The binder covers a mixed surface of the rye (Secale cereale) small ribosomal subunit protein eS7, made up of β-strands, a stretch of helix and neighbouring loops. Aliphatic side chains lie among acidic and basic ones there. The binder is a nanobody (VHH), whose three variable loops are called CDR1, CDR2 and CDR3. Every structure described here is a prediction, and every outcome is inferred from those predictions rather than measured.

Target sequence: MYTARKKIQKDKGLEPSEFEDTVAQAFFDLENGNQELKSDVKDLYINAAFQMDVAGNRKAVVIHVPYRLRKNFRKIHVRLVRELEKKFSGKDVVIVATRRIVRPPKKGSAVVRPRTRTLTAVHDGLLEDVVYPAEIVGKRVRYRLDGSKIIKIFLDPMERNNTEYKLDTFTAVYRRLCGKDVVYEYPVAETA

Starting nanobody: QVQLVETGGGLVQPGGSLRLSCTASGFIFFIYAMNWVRQAPGKGLEWLSSIDWDGEEKTYADSVKGRFTISRDNAKNTLYLQMNSLQPDDTAVYFCARTRISSPGGGFAYWGQGTQVTVSS

This is the structural model for those sequences.
């Protein structure tokens, strides 16, 4: 497993969990055993991974990847997830980029917080990652009577066949990551 | 594992009322639109009613509009159909069905076993 450890990088002083080692091994195996993906996976690695329950006996594997590698993961997303789901039979694989939230500056401080690191911006970016390859084309927010909110997300139907069967997983993962409930709709495609 | 279990069917006289329930498990109920359909003996499936994920949008087939009312309780994972002014033509097996998304449309992905409703004098 030593060479598979190149596929996972933890913060200082942390060791990968047993499950994280299993996911890192899956990436190592793809690099060394899959000719179609080999060059694309060569320089990729993950930060963390965990497994979670979705509904019934269905489970998800959530993989955190470095934000700087986000575009590289997106380039091969459909093929990569297909191969990973073969290795993790019966589980949906979700890939999200790691992000940091910067707290608001103290009152009177000259420090300006980047908009991309607010709580809202991070949660929006995580939702985009969760539903990928579907593209979010709109959203509506609704508040329940207890003050909690639910978000209705409109997904571009172009990727409907690749995403519609995973909606339970998307909802469960986003709730785990951000504490928010989401429902989905695919609007009718506009003809040009 | 997706399960939909219908209850509340039975024998009723013409003009009577029944309320059907459908209990859902194995999926996240509140993100999906739900439907009632029926199948009369020797006939195909007939769509009756749809309700969106939060219950704000409801639609009905012309054959049942004004007599049937669809509702849902997302806290209990339960779909309901209140059927009033029942006629012999309403005799059928009634199924609840889940759509693929939060709004009506897109075909039915999962079905219950059905509950028999018989309307006869």
């Amino acid at each position: 497993m030593y060479t598979a450890r190149k596929k996972i990088q933890k913060d200082k002083g942390l060791e990968p969990s047993e499950f994280e080692d299993t996911v890192a091994q899956a990436f190592f195996d793809l690099e060394n055993g899959n000719q179609e993906l080999k060059s694309d996976v060569k320089d990729l690695y993950i930060n963390a991974a965990f497994q979670m329950d979705v509904a019934g006996n269905r489970k998800a594997v959530v993989i955190h990847v470095p934000y700087r590698l986000r575009k590289n993961f997106r380039k091969i997303h459909v093929r990569l997830v297909r191969e990973l789901e073969k290795k993790f039979s019966g589980k949906d694989v979700v890939i999200v980029a790691t992000r940091r939230i910067v707290r608001p500056p103290k009152k009177g401080s000259a420090v300006v917080r980047p908009r991309t690191r607010t709580l809202t911006a991070v949660h929006d970016g995580l939702l985009e990652d969760v539903v990928y390859p579907a593209e979010i084309v709109g959203k509506r927010v609704r508040y329940r009577l207890d003050g909690s909110k639910i978000i209705k997300i409109f997904l571009d139907p172009m990727e409907r066949n690749n995403t519609e069967y995973k909606l339970d997983t998307f909802t469960a993962v986003y709730r785990r990551l951000c504490g928010k409930d989401v429902v989905y709709e695919y609007p009718v495609a506009e003809t040009a | 594992q997706v399960q939909l279990v219908e209850t509340g069917g039975g024998l009723v006289q013409p003009g009577g009322s029944l309320r059907l329930s459908c209990t859902a498990s194995g999926f996240i109920f509140f993100i999906y639109a739900m439907n009632w359909v029926r199948q009369a003996p020797g006939k195909g499936l007939e769509w009756l009613s749809s309700i969106d994920w939060d219950g704000e949008e409801k639609t009905y087939a012309d054959s049942v509009k004004g007599r049937f009312t669809i509702s849902r309780d997302n806290a209990k994972n339960t779909l309901y159909l209140q059927m009033n002014s029942l006629q012999p033509d309403d005799t059928a097996v009634y199924f609840c069905a889940r759509t693929r998304i939060s709004s009506p449309g897109g075909g039915f992905a999962y079905w219950g076993q059905g509950t028999q409703v018989t309307v006869s004098s």

Numbering is sequential along each chain and follows no antibody scheme. Mutations are always in the nanobody, and each variant is made from and compared with the incumbent, the best design up to that point.

## Variant 1: F30Y/I101A/G105R

With F30Y in CDR1 and I101A/G105R in CDR3, predicted affinity increases. The starting nanobody cannot be placed reliably on the target, but this variant can. Y30 lies against target I150 and V183 and hydrogen-bonds to D181. A101 only grazes target L167, Y184 and E185, and R105 has no consistent partner. The credit cannot be divided among the mutations, and all three pass into the new incumbent.

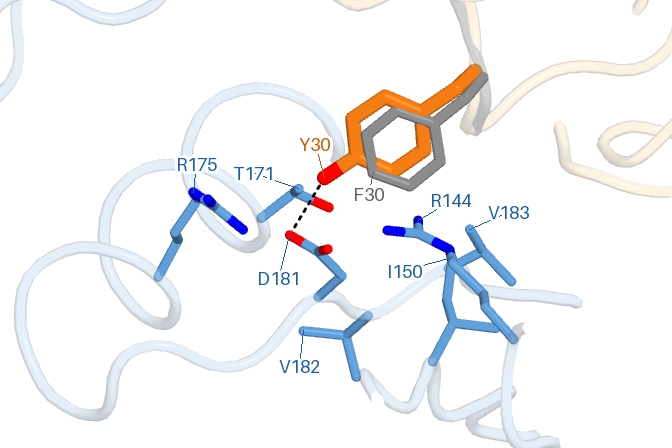
F30Y near target I150, D181 and V183, with the old side chain gray, the new one orange and target residues blue. In every panel, a dashed line is a polar contact in that particular model; the discussion ignores those that don't recur across predictions.

## Variant 2: Y30F/F108M

Y30F/F108M, a CDR1 reversion paired with a CDR3 mutation, is expected to enhance affinity. Without the hydroxyl, F30 gives up the hydrogen bond to target D181 but rests against I150, D181 and V183. Neither residue at binder position 108 makes lasting contact, and binder R100 loses a salt bridge to target E164. These contacts do not explain the gain, though they suggest that the hydroxyl is dispensable. Both mutations are kept.

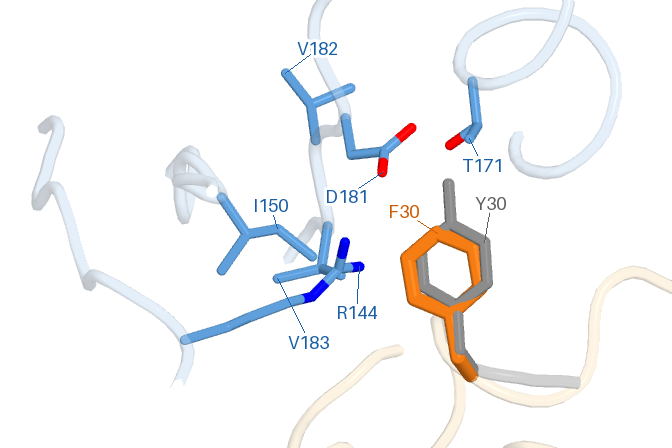
Y30F beside target I150, D181 and V183.

## Variant 3: R100S

Predicted affinity decreases with R100S in CDR3. Arginine leans on target E164, and serine keeps that contact while adding hydrogen bonds to R160 and E164. Elsewhere, binder F30 gains contact with target T171, and binder R105 loses its salt bridge to target E185. Removing a positive charge near these glutamates may cost more than the new hydrogen bonds return.

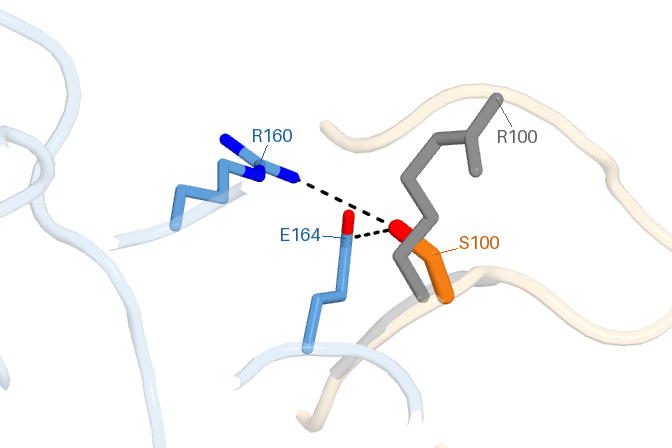
R100S with target R160 and E164.

## Variant 4: I31H/R100K/S102Y

Combining I31H in CDR1 with R100K/S102Y in CDR3 is expected to reduce affinity sharply. In the incumbent, I31 sits against target L167, T171 and V183, R100 meets E164, and S102 pairs its backbone with that of Y184. The variant has no reliable binding mode. A polar ring on a largely nonpolar patch and a bulky ring at a backbone pairing are both plausible causes, but neither is tested alone.

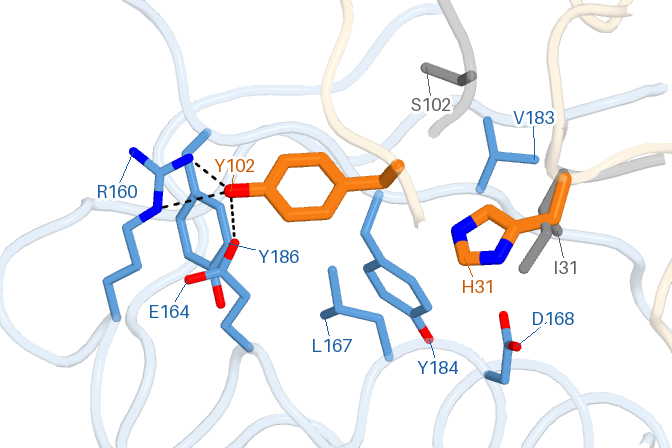
S102Y and I31H amid target L167, D168, V183 and Y184.

## Variant 5: D54W/S102K/R105N

A large decrease in predicted affinity follows D54W/S102K/R105N. The mutations remove the binder's side of two salt bridges, from D54 in CDR2 to target R142 and from R105 to target E185. They also put a long lysine where S102 fits against target V183 and Y184. The complex is no longer modelled with confidence, and any of the three could be responsible.

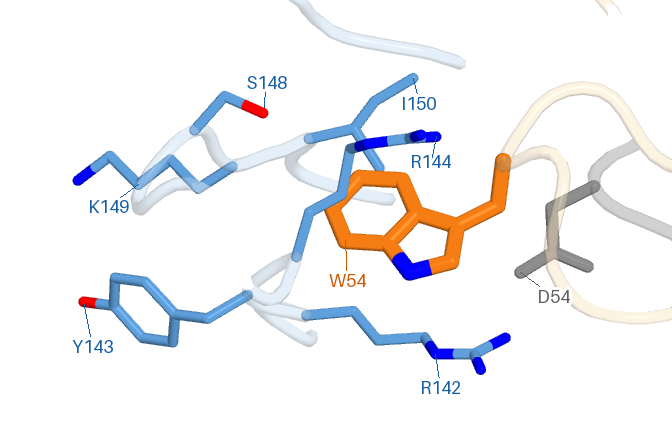
D54W near target R142, R144 and I150.

## Variant 6: R100H/S103H

R100H/S103H in CDR3 leaves predicted affinity about the same. H100 keeps arginine's contact with target E164 and adds a hydrogen bond, while H103 stays against target E185 but lacks serine's hydrogen bond. The salt bridge from binder R105 to E185 also disappears, so it seems inessential. Gains and losses may roughly cancel, and the incumbent stays.

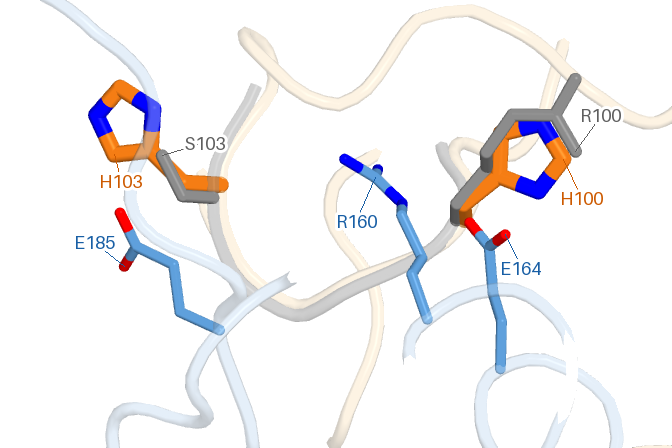
R100H and S103H with target R160, E164 and E185.

## Variant 7: A33Y/R100S/A101G

With A33Y in CDR1 and R100S/A101G in CDR3, predicted affinity is essentially unchanged. Y33 hydrogen-bonds to target E185, where alanine had no stable contact, and the G101 backbone bonds to E164, which S100 only brushes. CDR1 gains contacts with the target helix, but the backbone pairing of binder S102 with target Y184 is lost, as is some packing by binder W53 and S103. Because R100S alone is unfavorable, its companions appear to compensate. The variant is not adopted.

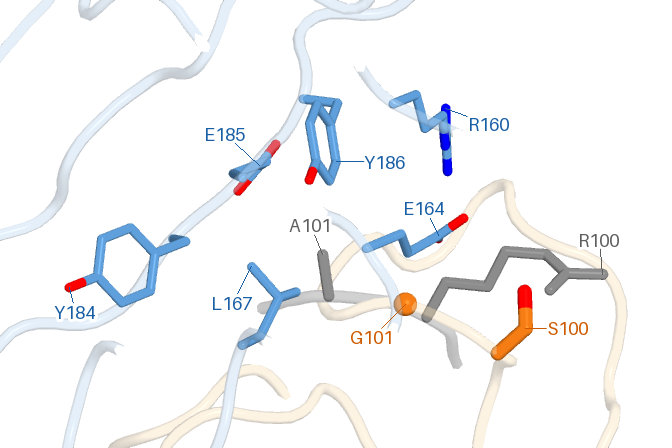
A101G and R100S near target E164, Y184 and E185.

## Variant 8: W53D

W53D in CDR2 is expected to reduce affinity greatly. The tryptophan covers target R142, I150 and V183, whereas the aspartate variant finds no dependable placement. A carboxylate could in principle pair with R142, but it is a poor partner for two aliphatic side chains. The position probably needs a nonpolar surface.

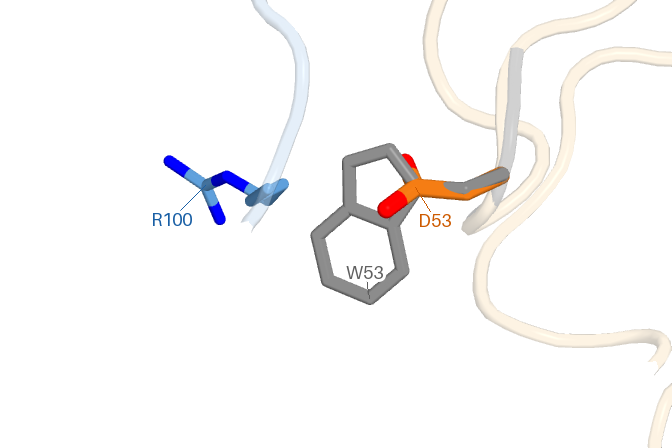
W53D with the target's own R100.

## Variant 9: F30I

Predicted affinity decreases when CDR1 carries F30I. Phenylalanine lies firmly on target I150, D181 and V183, while isoleucine only skims R144, I150 and V183. Binder W53 also loses contact with target R142. Hydrophobicity alone seems insufficient, perhaps because the shorter, branched side chain lacks the ring's reach and flat face.

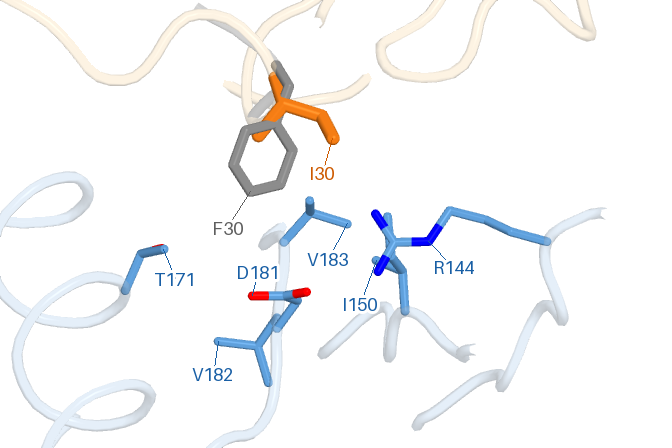
F30I beside target R144, I150, D181 and V183.

## Variant 10: F30R

F30R is expected to reduce affinity. The ring that meets target I150, D181 and V183 is gone, and the nanobody's position becomes uncertain. Although D181 offers an opposite charge, arginine is presumably ill suited to the aliphatic residues beside it. Taken with the tyrosine and isoleucine variants, this points to a preference for an aromatic ring.

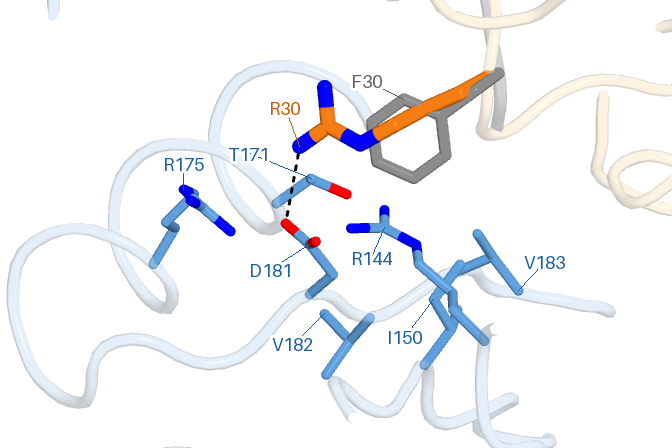
F30R near target R144, I150, D181 and V183.

## Variant 11: S102V

With S102V in CDR3, predicted affinity decreases steeply. Serine rests on target V183 and holds the backbone of Y184 through both its own backbone and its hydroxyl. Valine yields no trustworthy complex. It cannot make the side-chain hydrogen bond, and its branching may crowd the two main chains. A need for a small polar residue would also fit the variants containing tyrosine or lysine here.

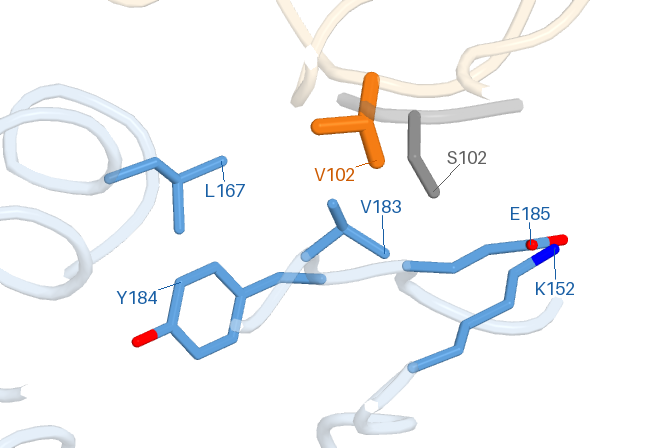
S102V with target V183, Y184 and E185.

## Variant 12: F30N/S103Y

F30N/S103Y, spanning CDR1 and CDR3, is expected to reduce affinity severely. Asparagine removes the ring from target I150, D181 and V183, and tyrosine replaces a serine that hydrogen-bonds to target E185. No convincing binding mode remains. The other substitutions at position 30 make F30N a likely contributor, but S103Y may share the blame.

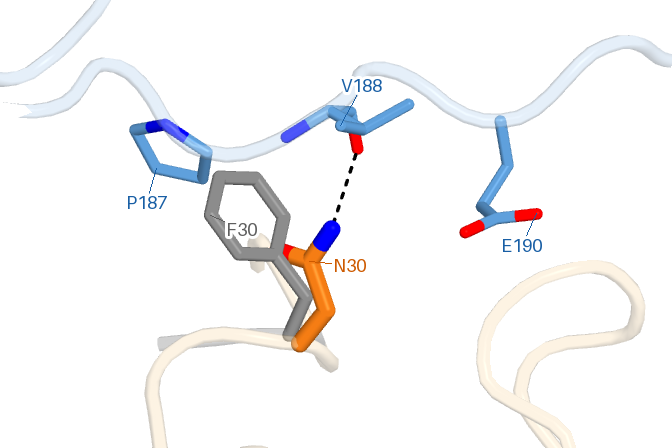
F30N with target P187, V188 and E190.

## Variant 13: T99S

T99S in CDR3 brings a large increase in predicted affinity. Neither threonine nor serine contacts the target consistently, so the effect appears indirect. Binder R100 regains its salt bridge to target E164, while binder W53 and D54 lose their packing against target R142. Removing a methyl group near the base of the loop may let CDR3 settle more favorably, though the contacts do not establish this. The variant becomes the incumbent.

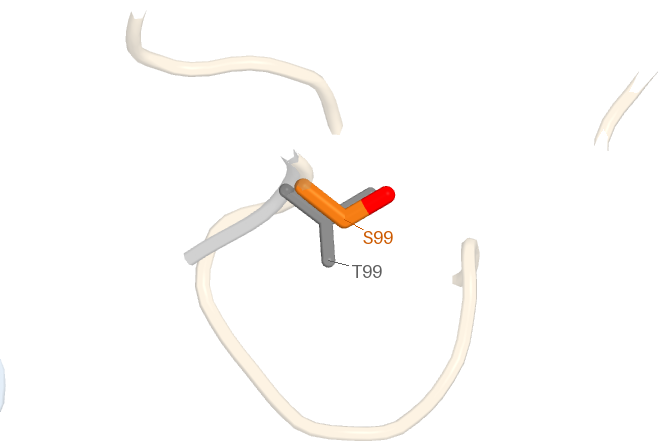
T99S, with no target residue close enough to be drawn.

## Variant 14: Y32M

Predicted affinity decreases greatly with Y32M in CDR1. Tyrosine lies against L167 and D168 on the target helix and hydrogen-bonds to D168. With methionine, the nanobody cannot be positioned with any certainty. The flexible thioether supplies neither a ring nor a hydrogen-bond donor, and either loss could matter at this partly nonpolar, partly acidic spot.

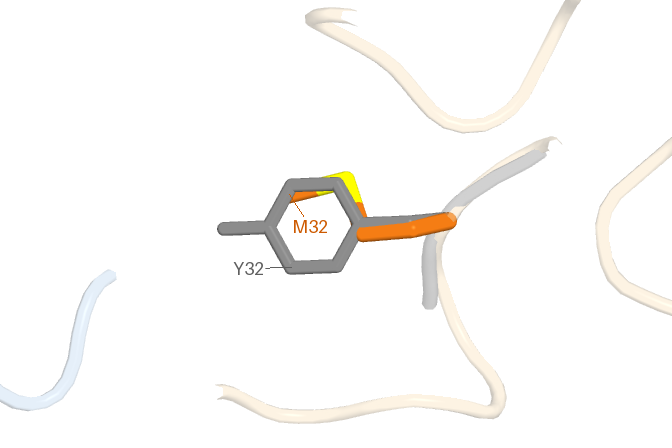
Y32M, with no target residue within drawing range.

## Variant 15: W53F

W53F in CDR2 is expected to enhance affinity. Phenylalanine preserves tryptophan's contacts with target I150 and V183. In addition, binder I31 now reaches target D168, and binder E56 settles against target R142. The smaller ring may allow a closer fit while keeping the nonpolar cover that aspartate cannot provide. W53F joins the incumbent.

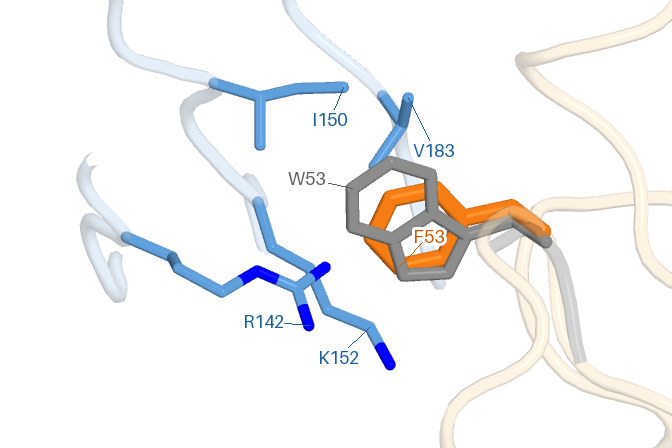
W53F among target R142, I150, K152 and V183.

## Variant 16: F27L

F27L in CDR1 makes no appreciable difference to predicted affinity. Phenylalanine has only glancing contact with target A55 and D168, and leucine touches these and R58 just as lightly. New contacts from binder I28 to target A172 and from binder F30 to target T171 bring no evident benefit. Position 27 looks peripheral, and the incumbent retains F27.

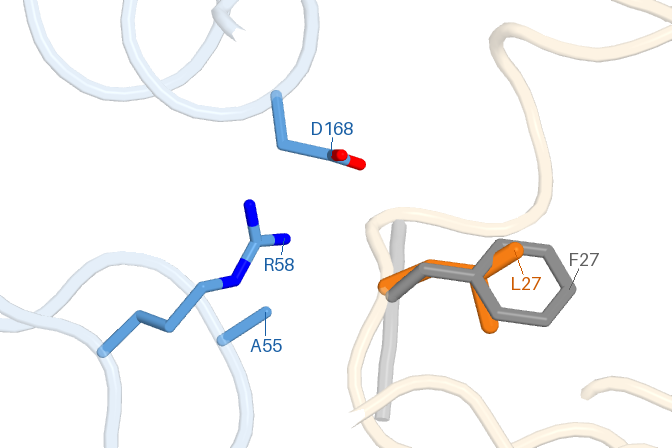
F27L near target A55, R58 and D168.

## Variant 17: R100N

R100N in CDR3 is expected to reduce affinity substantially. Asparagine is short and neutral and cannot reproduce arginine's salt bridge to target E164. The nanobody is modelled in a different pose, with N100 against target C178 and its backbone hydrogen-bonded to target H123. As with R100S, the result suggests that arginine helps to hold CDR3 at E164.

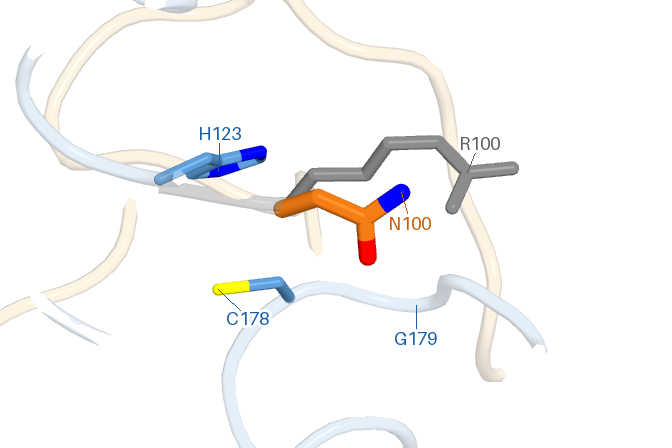
R100N with target H123, C178 and G179.

## Variant 18: I31Y/R100H/A101N

For I31Y/R100H/A101N, predicted affinity decreases sharply, and no reliable complex emerges. Tyrosine enlarges a side chain already fitted against target L167, D168, T171 and V183. Histidine replaces the salt-bridge partner of target E164, and asparagine adds bulk where alanine lightly touches target L167 and Y184 to Y186. R100H is tolerated in variant 6, but that comparison involves no E164 salt bridge, so none of the three can be cleared.

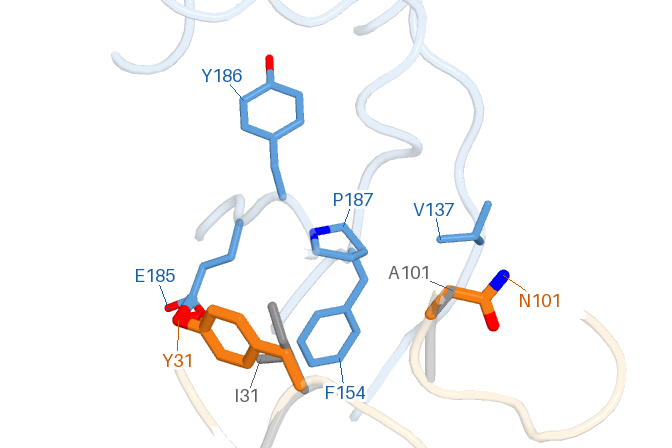
I31Y and A101N with target V137, F154, E185 and Y186.

## Variant 19: F27I/I28Y

The CDR1 pair F27I/I28Y is expected to reduce affinity greatly. I27 makes firmer contact with target D168 than phenylalanine does. Y28 keeps isoleucine's packing and backbone hydrogen bond at D168 and loses target T171, while reaching V54, A55 and A172 and hydrogen-bonding to the A55 backbone. The contacts do not readily explain the decrease, and a broader footprint is evidently no guarantee of improvement. The incumbent stands.

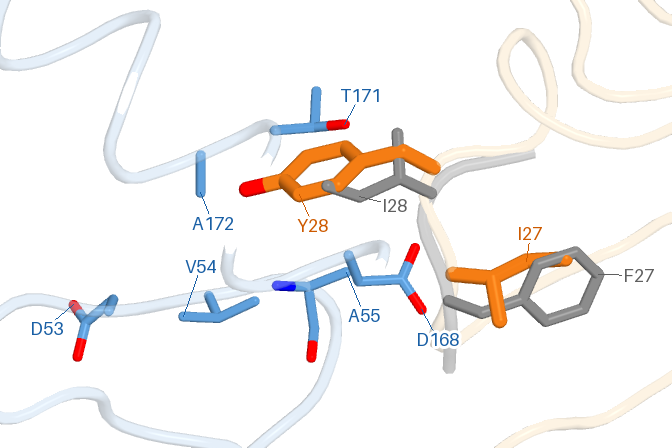
I28Y and F27I near target V54, A55, D168, T171 and A172.

## What the target asks of a binder

The best design is variant 15, which differs from the start by W53F/T99S/I101A/G105R/F108M. Its predicted affinity is far higher than that of the starting nanobody, and its interface is modelled with confidence.

Final nanobody: QVQLVETGGGLVQPGGSLRLSCTASGFIFFIYAMNWVRQAPGKGLEWLSSIDFDGEEKTYADSVKGRFTISRDNAKNTLYLQMNSLQPDDTAVYFCARSRASSPRGGMAYWGQGTQVTVSS

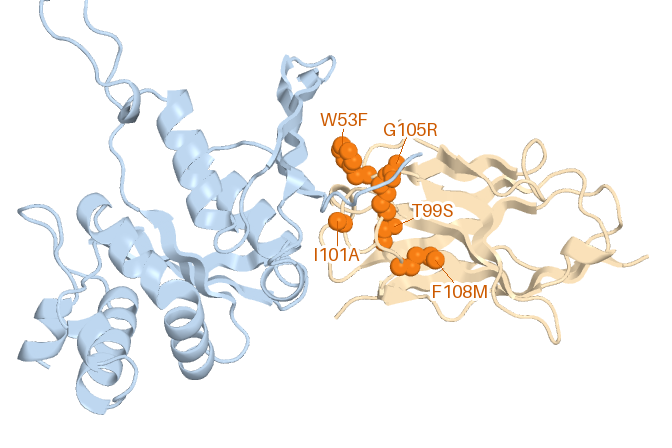
The final complex, with the target pale blue, the binder pale orange and the side chains that differ from the start as orange spheres.

The predictions favor nonpolar cover for target I150 and V183, best supplied here by phenylalanines at binder positions 30 and 53. Along the target helix at L167, D168 and T171, they favor isoleucines at binder positions 28 and 31 and a tyrosine at 32 that can hydrogen-bond to D168. The case for the isoleucines is less certain, since they are changed only in combination with other mutations.

In CDR3, the predictions favor a small hydroxyl-bearing residue, S102, against the backbone of target Y184, with S103 resting on E185. Serine is preferred to threonine at binder position 99, although it has no steady contact of its own. Complementary charges complete the modelled interface, with binder R100 opposite target E164 and binder D54 and E56 opposite target R142.

The changes to avoid, by these predictions, are loss of the aromatic ring at binder position 30, 32 or 53, charge on the aliphatic patch, a branched or bulky residue at 102, and an uncompensated short, neutral residue at 100.